# Fitting a minibinder to an ArsR-type protein

The target is an HTH arsR-type domain-containing protein: MDRSNDWRELKTMMKALADVVRLTIIYHLARKPEMTVTALTDALEISQPLVSWHLRKLQRAGLTRMRRAGRQVYCSLDKERFQYCLQRLQQLVDPGFVLATLPVGSLARVEAAAEVNLEE

The starting design is a 72-residue, three-helix minibinder: QLTKEELLALFTGLLAIIGNGGKVEFSPKTKELARRAVKKMFGEEIDDEDSIKKMMELLPKLEEELEDFLDQ

A model of the two together, with the target as the first chain:
């Protein structure tokens, strides 16, 4: 079902993120629009083949995007997918918090709904 | 020893710090569980870049606990 598929998707993202090297990559990518694989390699102080291997794991989980420009490969964080992961993890910890119809960017509607429910 | 809820909250909080600089609104329950987990693991509050490095060093242990959770 949809919830079953969502759980498998979340598991995939969590497994990709539960690694020191991959979280370090996410840290760098979250603070820049893009980084080349070369720049990441310099920042991580491990071999470029190993950096590429970790990036492939993140890409397969849908957490990073890659584009080629000339001789360089550019990586970026898929911020919407990363935020989705956070929202789903929040729901696992506190299911009662889940008004699942609320995207993070649409919080203004929450206040209006609460006002409608109150009676004086 | 962390409970499963504390482990998840800690992992969630770590991801938020790494990816968003902590600019995500979590539920009060999640915040409290994460705070408890940090205290259990470090004995103190953690709130800077050095603390991120320390938390990252614990990821292999967290990974093992997360694997058990993910198999349920």
């Amino acid at each position: 079902m949809d919830r079953s598929n969502d759980w498998r998707e979340l598991k995939t993202m969590m497994k990709a993120l539960a690694d020191v090297v991959r979280l370090t990559i996410i840290y760098h990518l979250a603070r820049k629009p893009e980084m080349t694989v070369t720049a990441l390699t310099d920042a991580l102080e491990i071999s470029q083949p190993l950096v590429s291997w970790h990036l492939r794991k993140l890409q397969r989980a849908g957490l990073t995007r890659m584009r080629r420009a000339g001789r360089q490969v550019y990586c970026s964080l898929d911020k919407e997918r990363f935020q989705y992961c956070l929202q789903r993890l929040q729901q696992l910890v506190d299911p009662g918090f889940v008004l699942a119809t609320l995207p993070v960017g649409s919080l203004a509607r929450v206040e209006a709904a609460a006002e409608v429910n109150l009676e004086e | 020893q962390l409970t499963k809820e504390e482990l998840l909250a800690l992992f969630t909080g770590l991801l938020a710090i790494i990816g968003n600089g902590g600019k995500v609104e979590f539920s009060p329950k999640t915040k409290e569980l994460a705070r408890r987990a940090v205290k259990k693991m470090f004995g103190e509050e953690i709130d800077d870049e050095d603390s991120i490095k320390k938390m990252m060093e614990l990821l292999p242990k967290l990974e093992e606990e997360l694997e058990d959770f993910l198999d349920q």

The site is mostly helical. One stretch of the target runs from W7 through M14, L17, A18 and D19 to L23, Y27 and R31. Another includes F82, L86, L89, Q90, V93 and D94. The binder's helix 3 follows the first stretch, helix 1 spans both, and helix 2 and its preceding loop meet the second.

All structures and binding changes here are computed, not measured. Each trial mutates the current lead, the best binder so far, and is compared with it.

## Helix 1 and the rim around helix 2

Trial 1 makes E25K in the loop and K29E in helix 2. The binder's E25 only grazes target F97, while its K29 hydrogen-bonds to the target's V93 backbone and rests against D94. In this binder, the pair is predicted to reduce binding. The new lysine gains a backbone hydrogen bond to target Q90, but the glutamate finds no steady partner, perhaps repelled by D94.

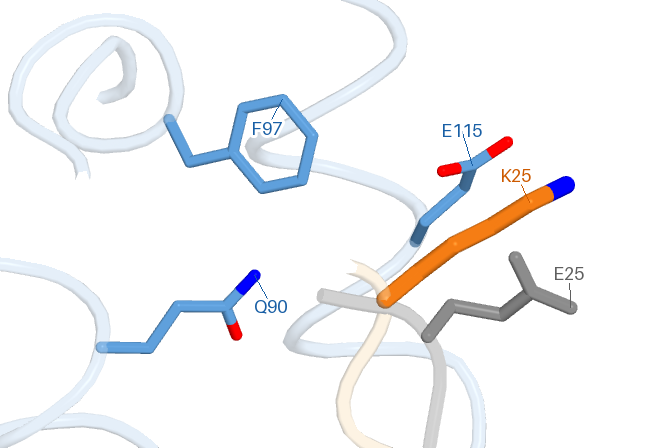
E25K near target Q90 and F97, with the old side chain gray, the new one orange and target residues blue. Only one of the repeated predictions is pictured each time, with dashes for its possible hydrogen bonds; some don't hold up in repeat predictions, and the text doesn't count them.

Trial 2 puts L15M and G19F in helix 1. The leucine sits against target L17 and L86, and the glycine skims target A30 and F82. The variant is expected to bind less tightly than the current lead. Methionine adds target L23 and F82, and phenylalanine reaches target L77, K79, F82 and Q83. This broader contact does not explain the loss.

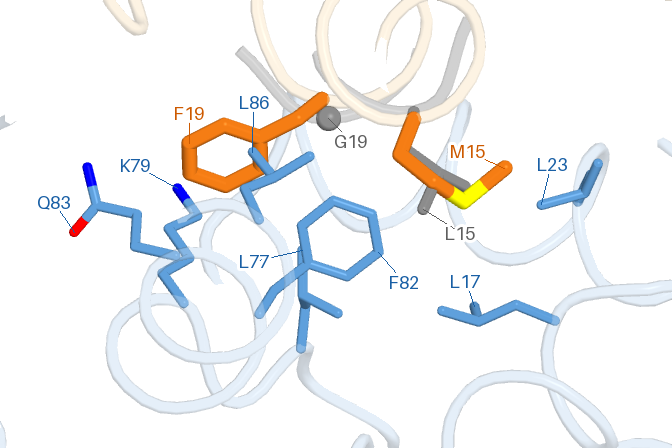
L15M and G19F among target L17, L23, L77, F82 and L86.

Trial 3 combines F11L in helix 1 with L33K in helix 2. The old ring touches target M14, L17, A18 and L89, while the leucine hardly meets target V93. This binder is computed to bind more weakly. The lysine hydrogen-bonds to V93's backbone, but binder L11 keeps only target L89, suggesting that leucine is too small to span this hydrophobic patch.

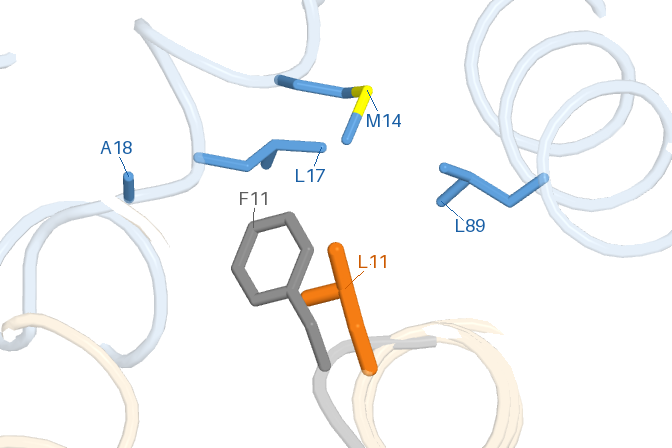
F11L beside target M14, L17, A18 and L89.

## Helix 3 at the target's A18 loop, and the flanking contacts

Trial 4 makes N20H and S27E in the loop, and L59W and E63F in helix 3. The asparagine has no steady partner. On the target, the serine hydrogen-bonds to Q90 and D94, the leucine touches V20 and L23, and the glutamate touches A18. In the prediction, the set seems to hurt binding. Both new helix 3 rings find contacts and histidine bonds to target Q83, but binder E27 trades hydrogen bonds for a like charge near target D94. Binder F11 also loses target L17 and A18, possibly through crowding.

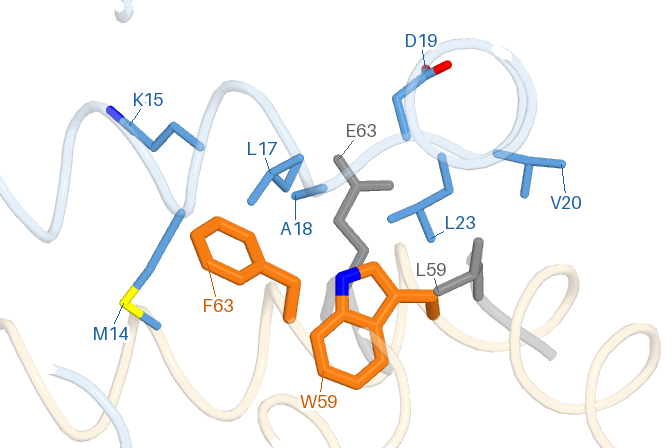
L59W and E63F against target M14, K15, L17, A18 and L23.

Trial 5 pairs T12L in helix 1 with L59F. The threonine touches target L89, and the leucine target V20 and L23. Here the mutations are predicted to boost binding, and both enter the current lead. Binder L12 spreads over target L86, L89 and Q90, while binder F59 adds target A18 and D19. Fuller nonpolar packing probably helps, though the credit cannot be divided.

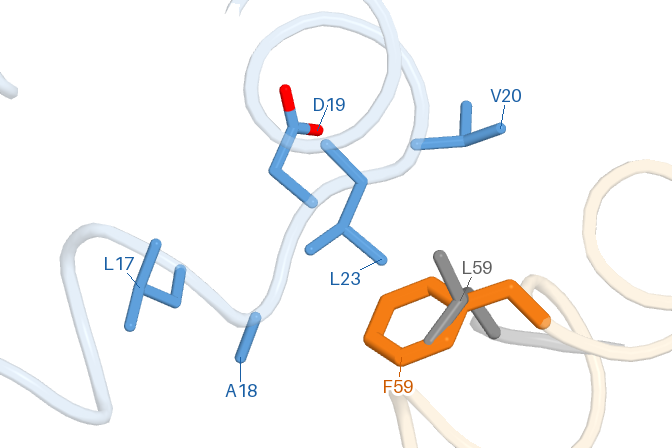
L59F beside target A18, D19, V20 and L23.

Trial 6 makes L8A in helix 1 and L66K in helix 3, replacing leucines that touch target L92 and A18, respectively. The variant is expected to bind far less tightly. Alanine scarcely reaches L92, lysine stays against A18, and binder F11 loses target L17. Lost packing and a charge on a nonpolar surface are both plausible costs.

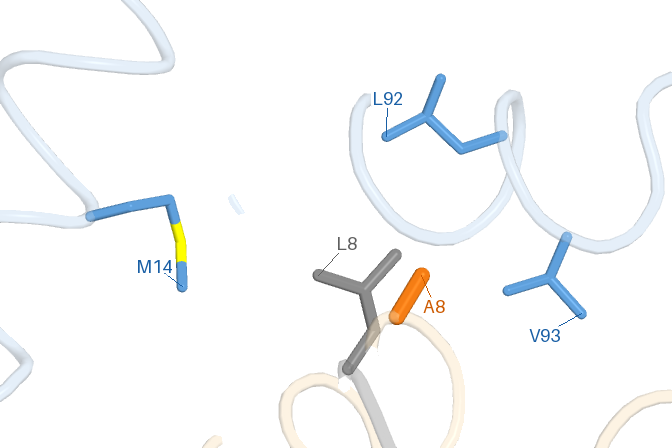
L8A near target M14, L92 and V93.

Trial 7 changes the loop with V24P and F26L. The valine lies against target Q83, L86 and Q87, while the phenylalanine brushes target Q90 and F97. This binder is computed to bind about as strongly as the current lead, which stays unchanged. Proline gives up the valine's contacts, leucine stays peripheral, and binder E25 gains a backbone hydrogen bond to target Q90. The old side chains may simply contribute little.

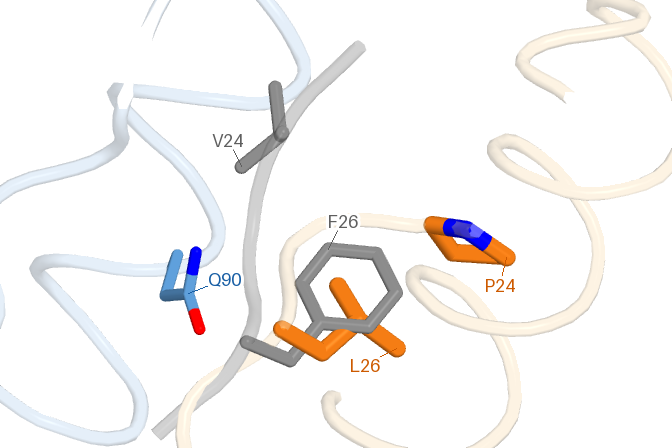
V24P and F26L near target Q90, with the old binder laid onto the new pose.

Trial 8 puts F59S and L70Y in helix 3. The phenylalanine covers target A18, D19, V20 and L23. The leucine touches target W7, K11, M14 and K15, with a backbone hydrogen bond to K11. The pair seems to hurt modelled binding. Serine retains only D19 and tyrosine only K11 and M14, so thinner packing at either site could be responsible.

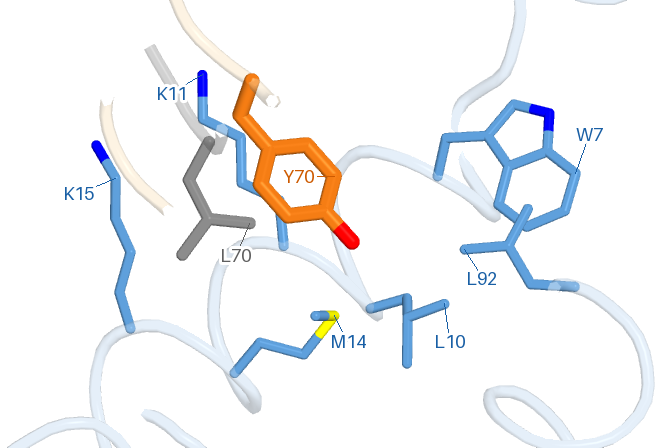
L70Y among target W7, K11, M14 and K15.

Trial 9 spans all three helices with L14M, F42T, I52P and E63K. The first two positions have no steady target contact, the isoleucine grazes target Y27, and the glutamate touches target A18, close to the negative D19. In this binder, the set is predicted to strengthen binding, and all four mutations carry forward. Binder K63 forms a salt bridge with D19 and a hydrogen bond to A18's backbone, while the proline settles against Y27. Turning repulsion into attraction is a likely contributor, though it is not tested alone.

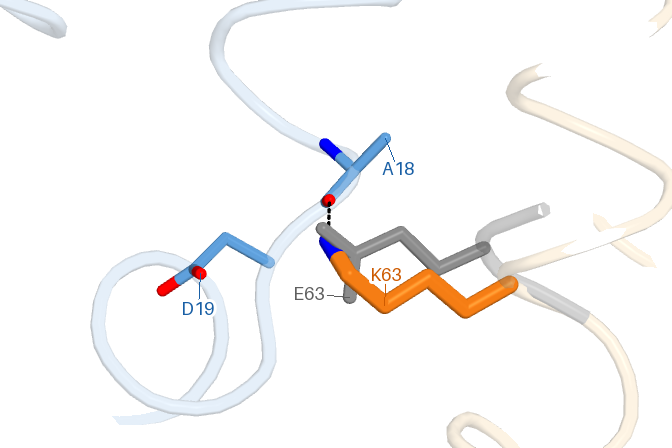
E63K beside target A18 and D19.

## The hydrophobic face and the adjoining loop

Trial 10 makes L15I, N20Y, F26W and S27Q. On the target, the leucine touches L17 and L86, the asparagine skims A30 and R31, the phenylalanine skims Q90 and F97, and the serine bonds to Q90 and D94. The variant is expected to bind much less tightly. Isoleucine adds target L89 and tyrosine reaches target F82, L86 and L107, but tryptophan finds no steady contact. The serine's hydrogen bonds vanish, as does one from binder I17 to target R31, which may outweigh the added packing.

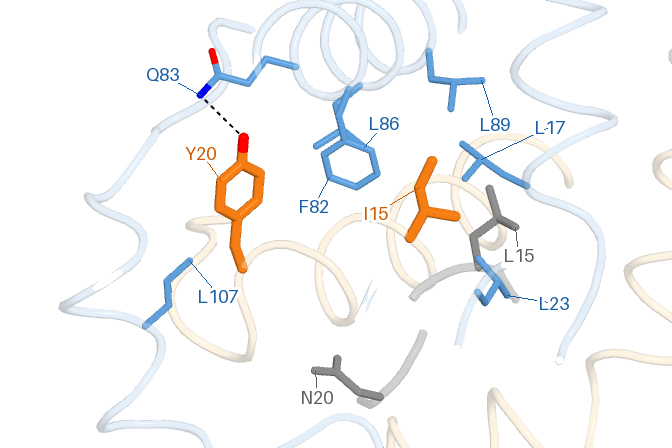
L15I and N20Y among target L17, F82, L86, L89 and L107.

Trial 11 makes L66A and F69Y in helix 3, where the leucine touches target A18 and the ring target W7. This binder is computed to bind far more weakly. Tyrosine keeps W7, but alanine loses A18, and binder K63 loses both its salt bridge and its hydrogen bond. The leucine may help seat the helix against the target's loop.

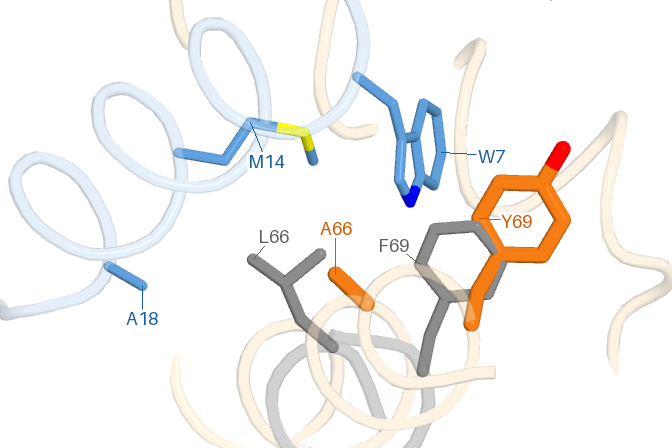
F69Y and L66A near target W7, M14 and A18.

Trial 12 combines L15A and L66F. The first leucine rests on target L17 and L86, the second on target A18. The pair seems to hurt predicted binding badly. Phenylalanine adds target M14, but alanine only brushes target F82 and L86. A gap beneath helix 1 is a likely cost, and the larger ring may also disturb its neighbors.

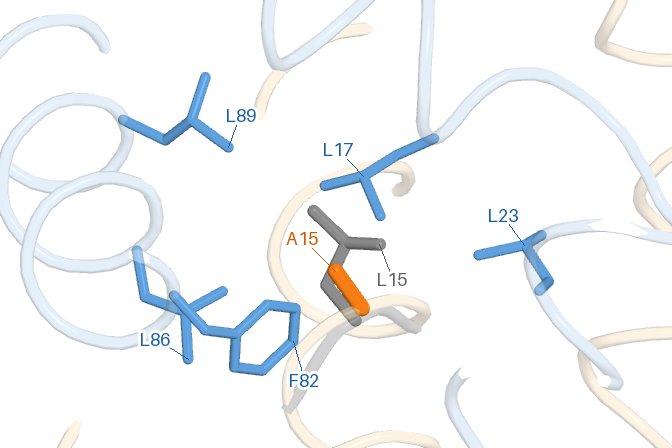
L15A facing target L17, F82 and L86.

Trial 13 makes F11Y and, in helix 3, M56S. The ring currently touches target M14 and L17, and the methionine target T24 and Y27. Here the mutations are predicted to reduce binding sharply. Tyrosine bonds to the target's M14 backbone and trades L17 for L89, serine has no steady contact, and binder K63 loses its salt bridge. Both mutations add polarity where nonpolar packing probably serves better.

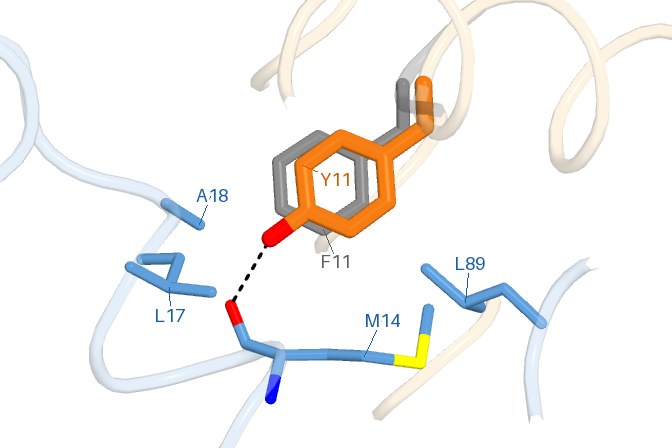
F11Y beside target M14, L17, A18 and L89.

Trial 14 brings together L15A, I18V, S27K and T30I. On the target, the leucine touches L17 and L86, and the isoleucine touches L23 and Y27 while its backbone bonds to R31. The serine bonds to target Q90 and D94, and the threonine meets target V93. The variant is expected to bind less tightly. Alanine again falls short, and valine and lysine lose their predecessors' hydrogen bonds. A new salt bridge from binder K29 to target D94 apparently cannot make up the difference.

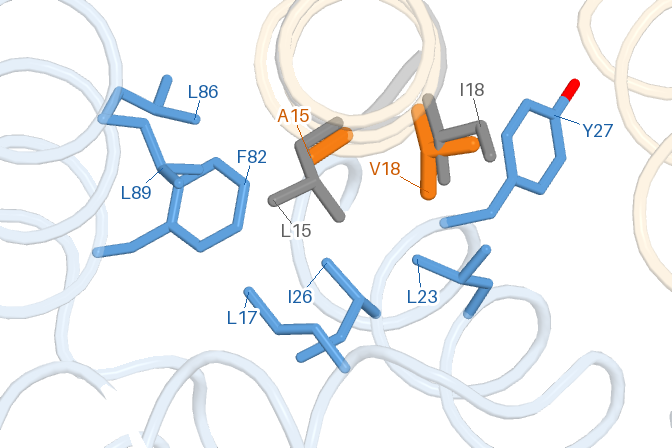
I18V and L15A among target L17, L23, I26, Y27 and L86.

Trial 15 makes L8R and E25I. The leucine touches target L92, and the glutamate's backbone bonds to target Q90. This binder is computed to bind more weakly. Arginine only skims target L89, L92 and V93, and isoleucine loses the hydrogen bond without gaining firm packing. That nonpolar patch probably suits leucine better than a charged side chain.

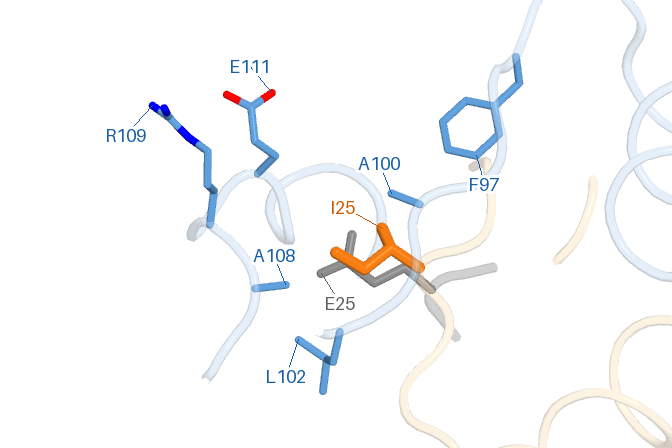
E25I near target F97, L102 and R109.

Trial 16 puts L8F, F11I and A16L in helix 1, with E67N in helix 3. On the target, the leucine touches L92, the phenylalanine touches M14 and L17, and the alanine and glutamate graze L86 and A18, respectively. The set seems very damaging to modelled binding. The new phenylalanine and leucine gain contacts, but isoleucine hardly reaches the target. The binder shifts and loses backbone hydrogen bonds to target R31 and Q90, suggesting that the redistributed bulk spoils the fit.

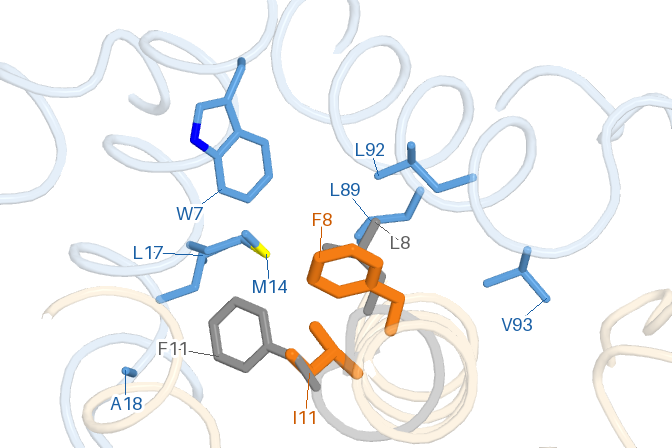
L8F and F11I among target W7, M14, L17, L89 and L92.

## The ends of helices 1 and 3

Trial 17 makes I18T, G19W, S27L and F59H. On the target, the isoleucine meets L23, Y27 and R31, the glycine lies near A30 and F82, the serine bonds to Q90 and D94, and the phenylalanine covers A18 through V20 and L23. In this binder, the set is predicted to reduce binding greatly. Threonine keeps the old contacts, histidine loses A18, and tryptophan reaches widely around F82. The binder shifts, perhaps to accommodate so large a ring in place of glycine.

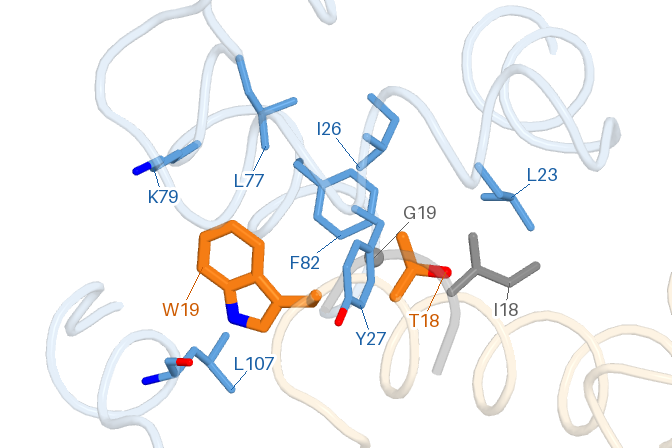
G19W and I18T among target L23, Y27, L77, F82 and L107.

Trial 18 makes G13A in helix 1 and G21P in the following loop. Neither glycine has a steady target contact. The variant is expected to bind more tightly, and it becomes the current lead. Proline rests against target R31 and binder N20 bonds to target Q83, although backbone hydrogen bonds to target R31 and Q90 are lost. Alanine still has no steady partner. Both replacements restrict backbone motion, which may favor the bound shape.

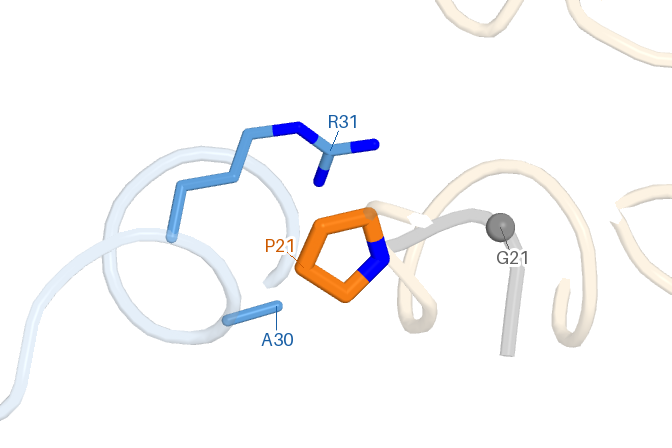
G21P near target A30 and R31, with the old binder laid onto the new pose.

Trial 19 makes L12M, L15K, L70E and Q72R. The helix 1 leucines together cover target L17, L86, L89 and Q90. Binder L70 touches target K11, M14 and K15, and the glutamine grazes K11. This binder is computed to bind far more weakly. Methionine and arginine have no steady contact, lysine keeps only L86, and glutamate just brushes K15. The binder shifts, plausibly because charges now interrupt its hydrophobic face.

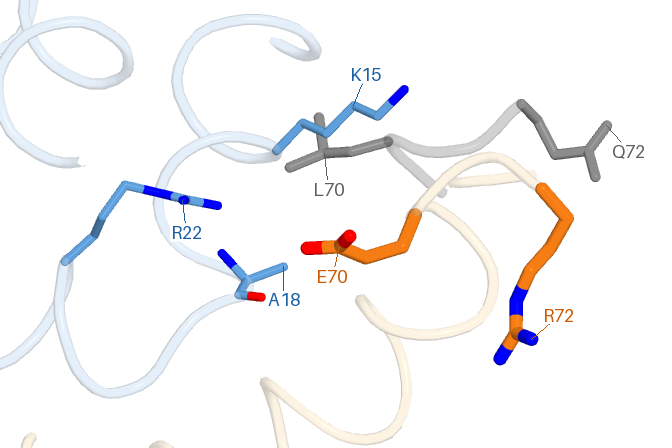
L70E and Q72R with target K15, A18 and R22, with the old binder laid onto the new pose.

## What this target wants from a binder

The best design comes from trial 18 and carries T12L, G13A, L14M, G21P, F42T, I52P, L59F and E63K. Its interface is confidently modelled, and it is predicted to bind far better than the starting design.

Its sequence is: QLTKEELLALFLAMLAIIGNPGKVEFSPKTKELARRAVKKMTGEEIDDEDSPKKMMELFPKLKEELEDFLDQ

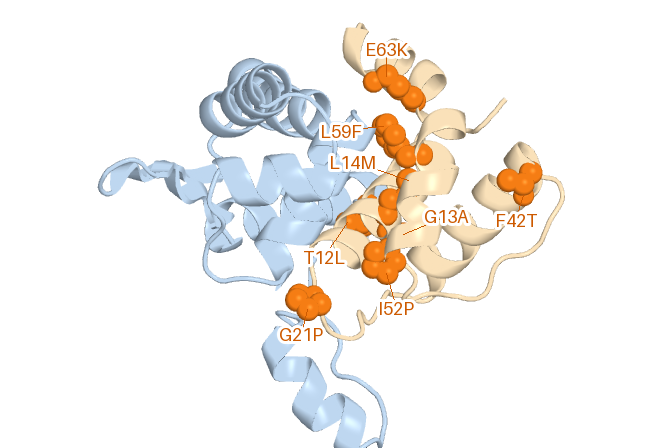
The final complex, with the target pale blue, the binder pale orange and side chains that differ from the start as orange spheres.

Every trial changes several residues, so preferences at single positions are inferences. The predictions favor a continuous hydrophobic face on the binder's helix 1: L8 on target L92, F11 on target M14 and L17, L12 and L15 around target L86, and I18 on target L23 and Y27. Helix 3 extends it with P52 and M56 at target Y27, F59 and L66 at target A18, F69 on target W7, and L70 on target M14.

Around that face, they favor complementary charges, with binder K63 at target D19, binder K29 near target D94, and binder D71 at target K15. They also favor alanine and proline together over the glycines at binder positions 13 and 21.

The predictions argue against shrinking the binder's hydrophobic anchors or making them polar, placing acidic side chains near target D94, and putting a large ring at binder position 19. Extra contact alone is a poor guide: the favored designs add packing while keeping the main hydrophobic anchors seated.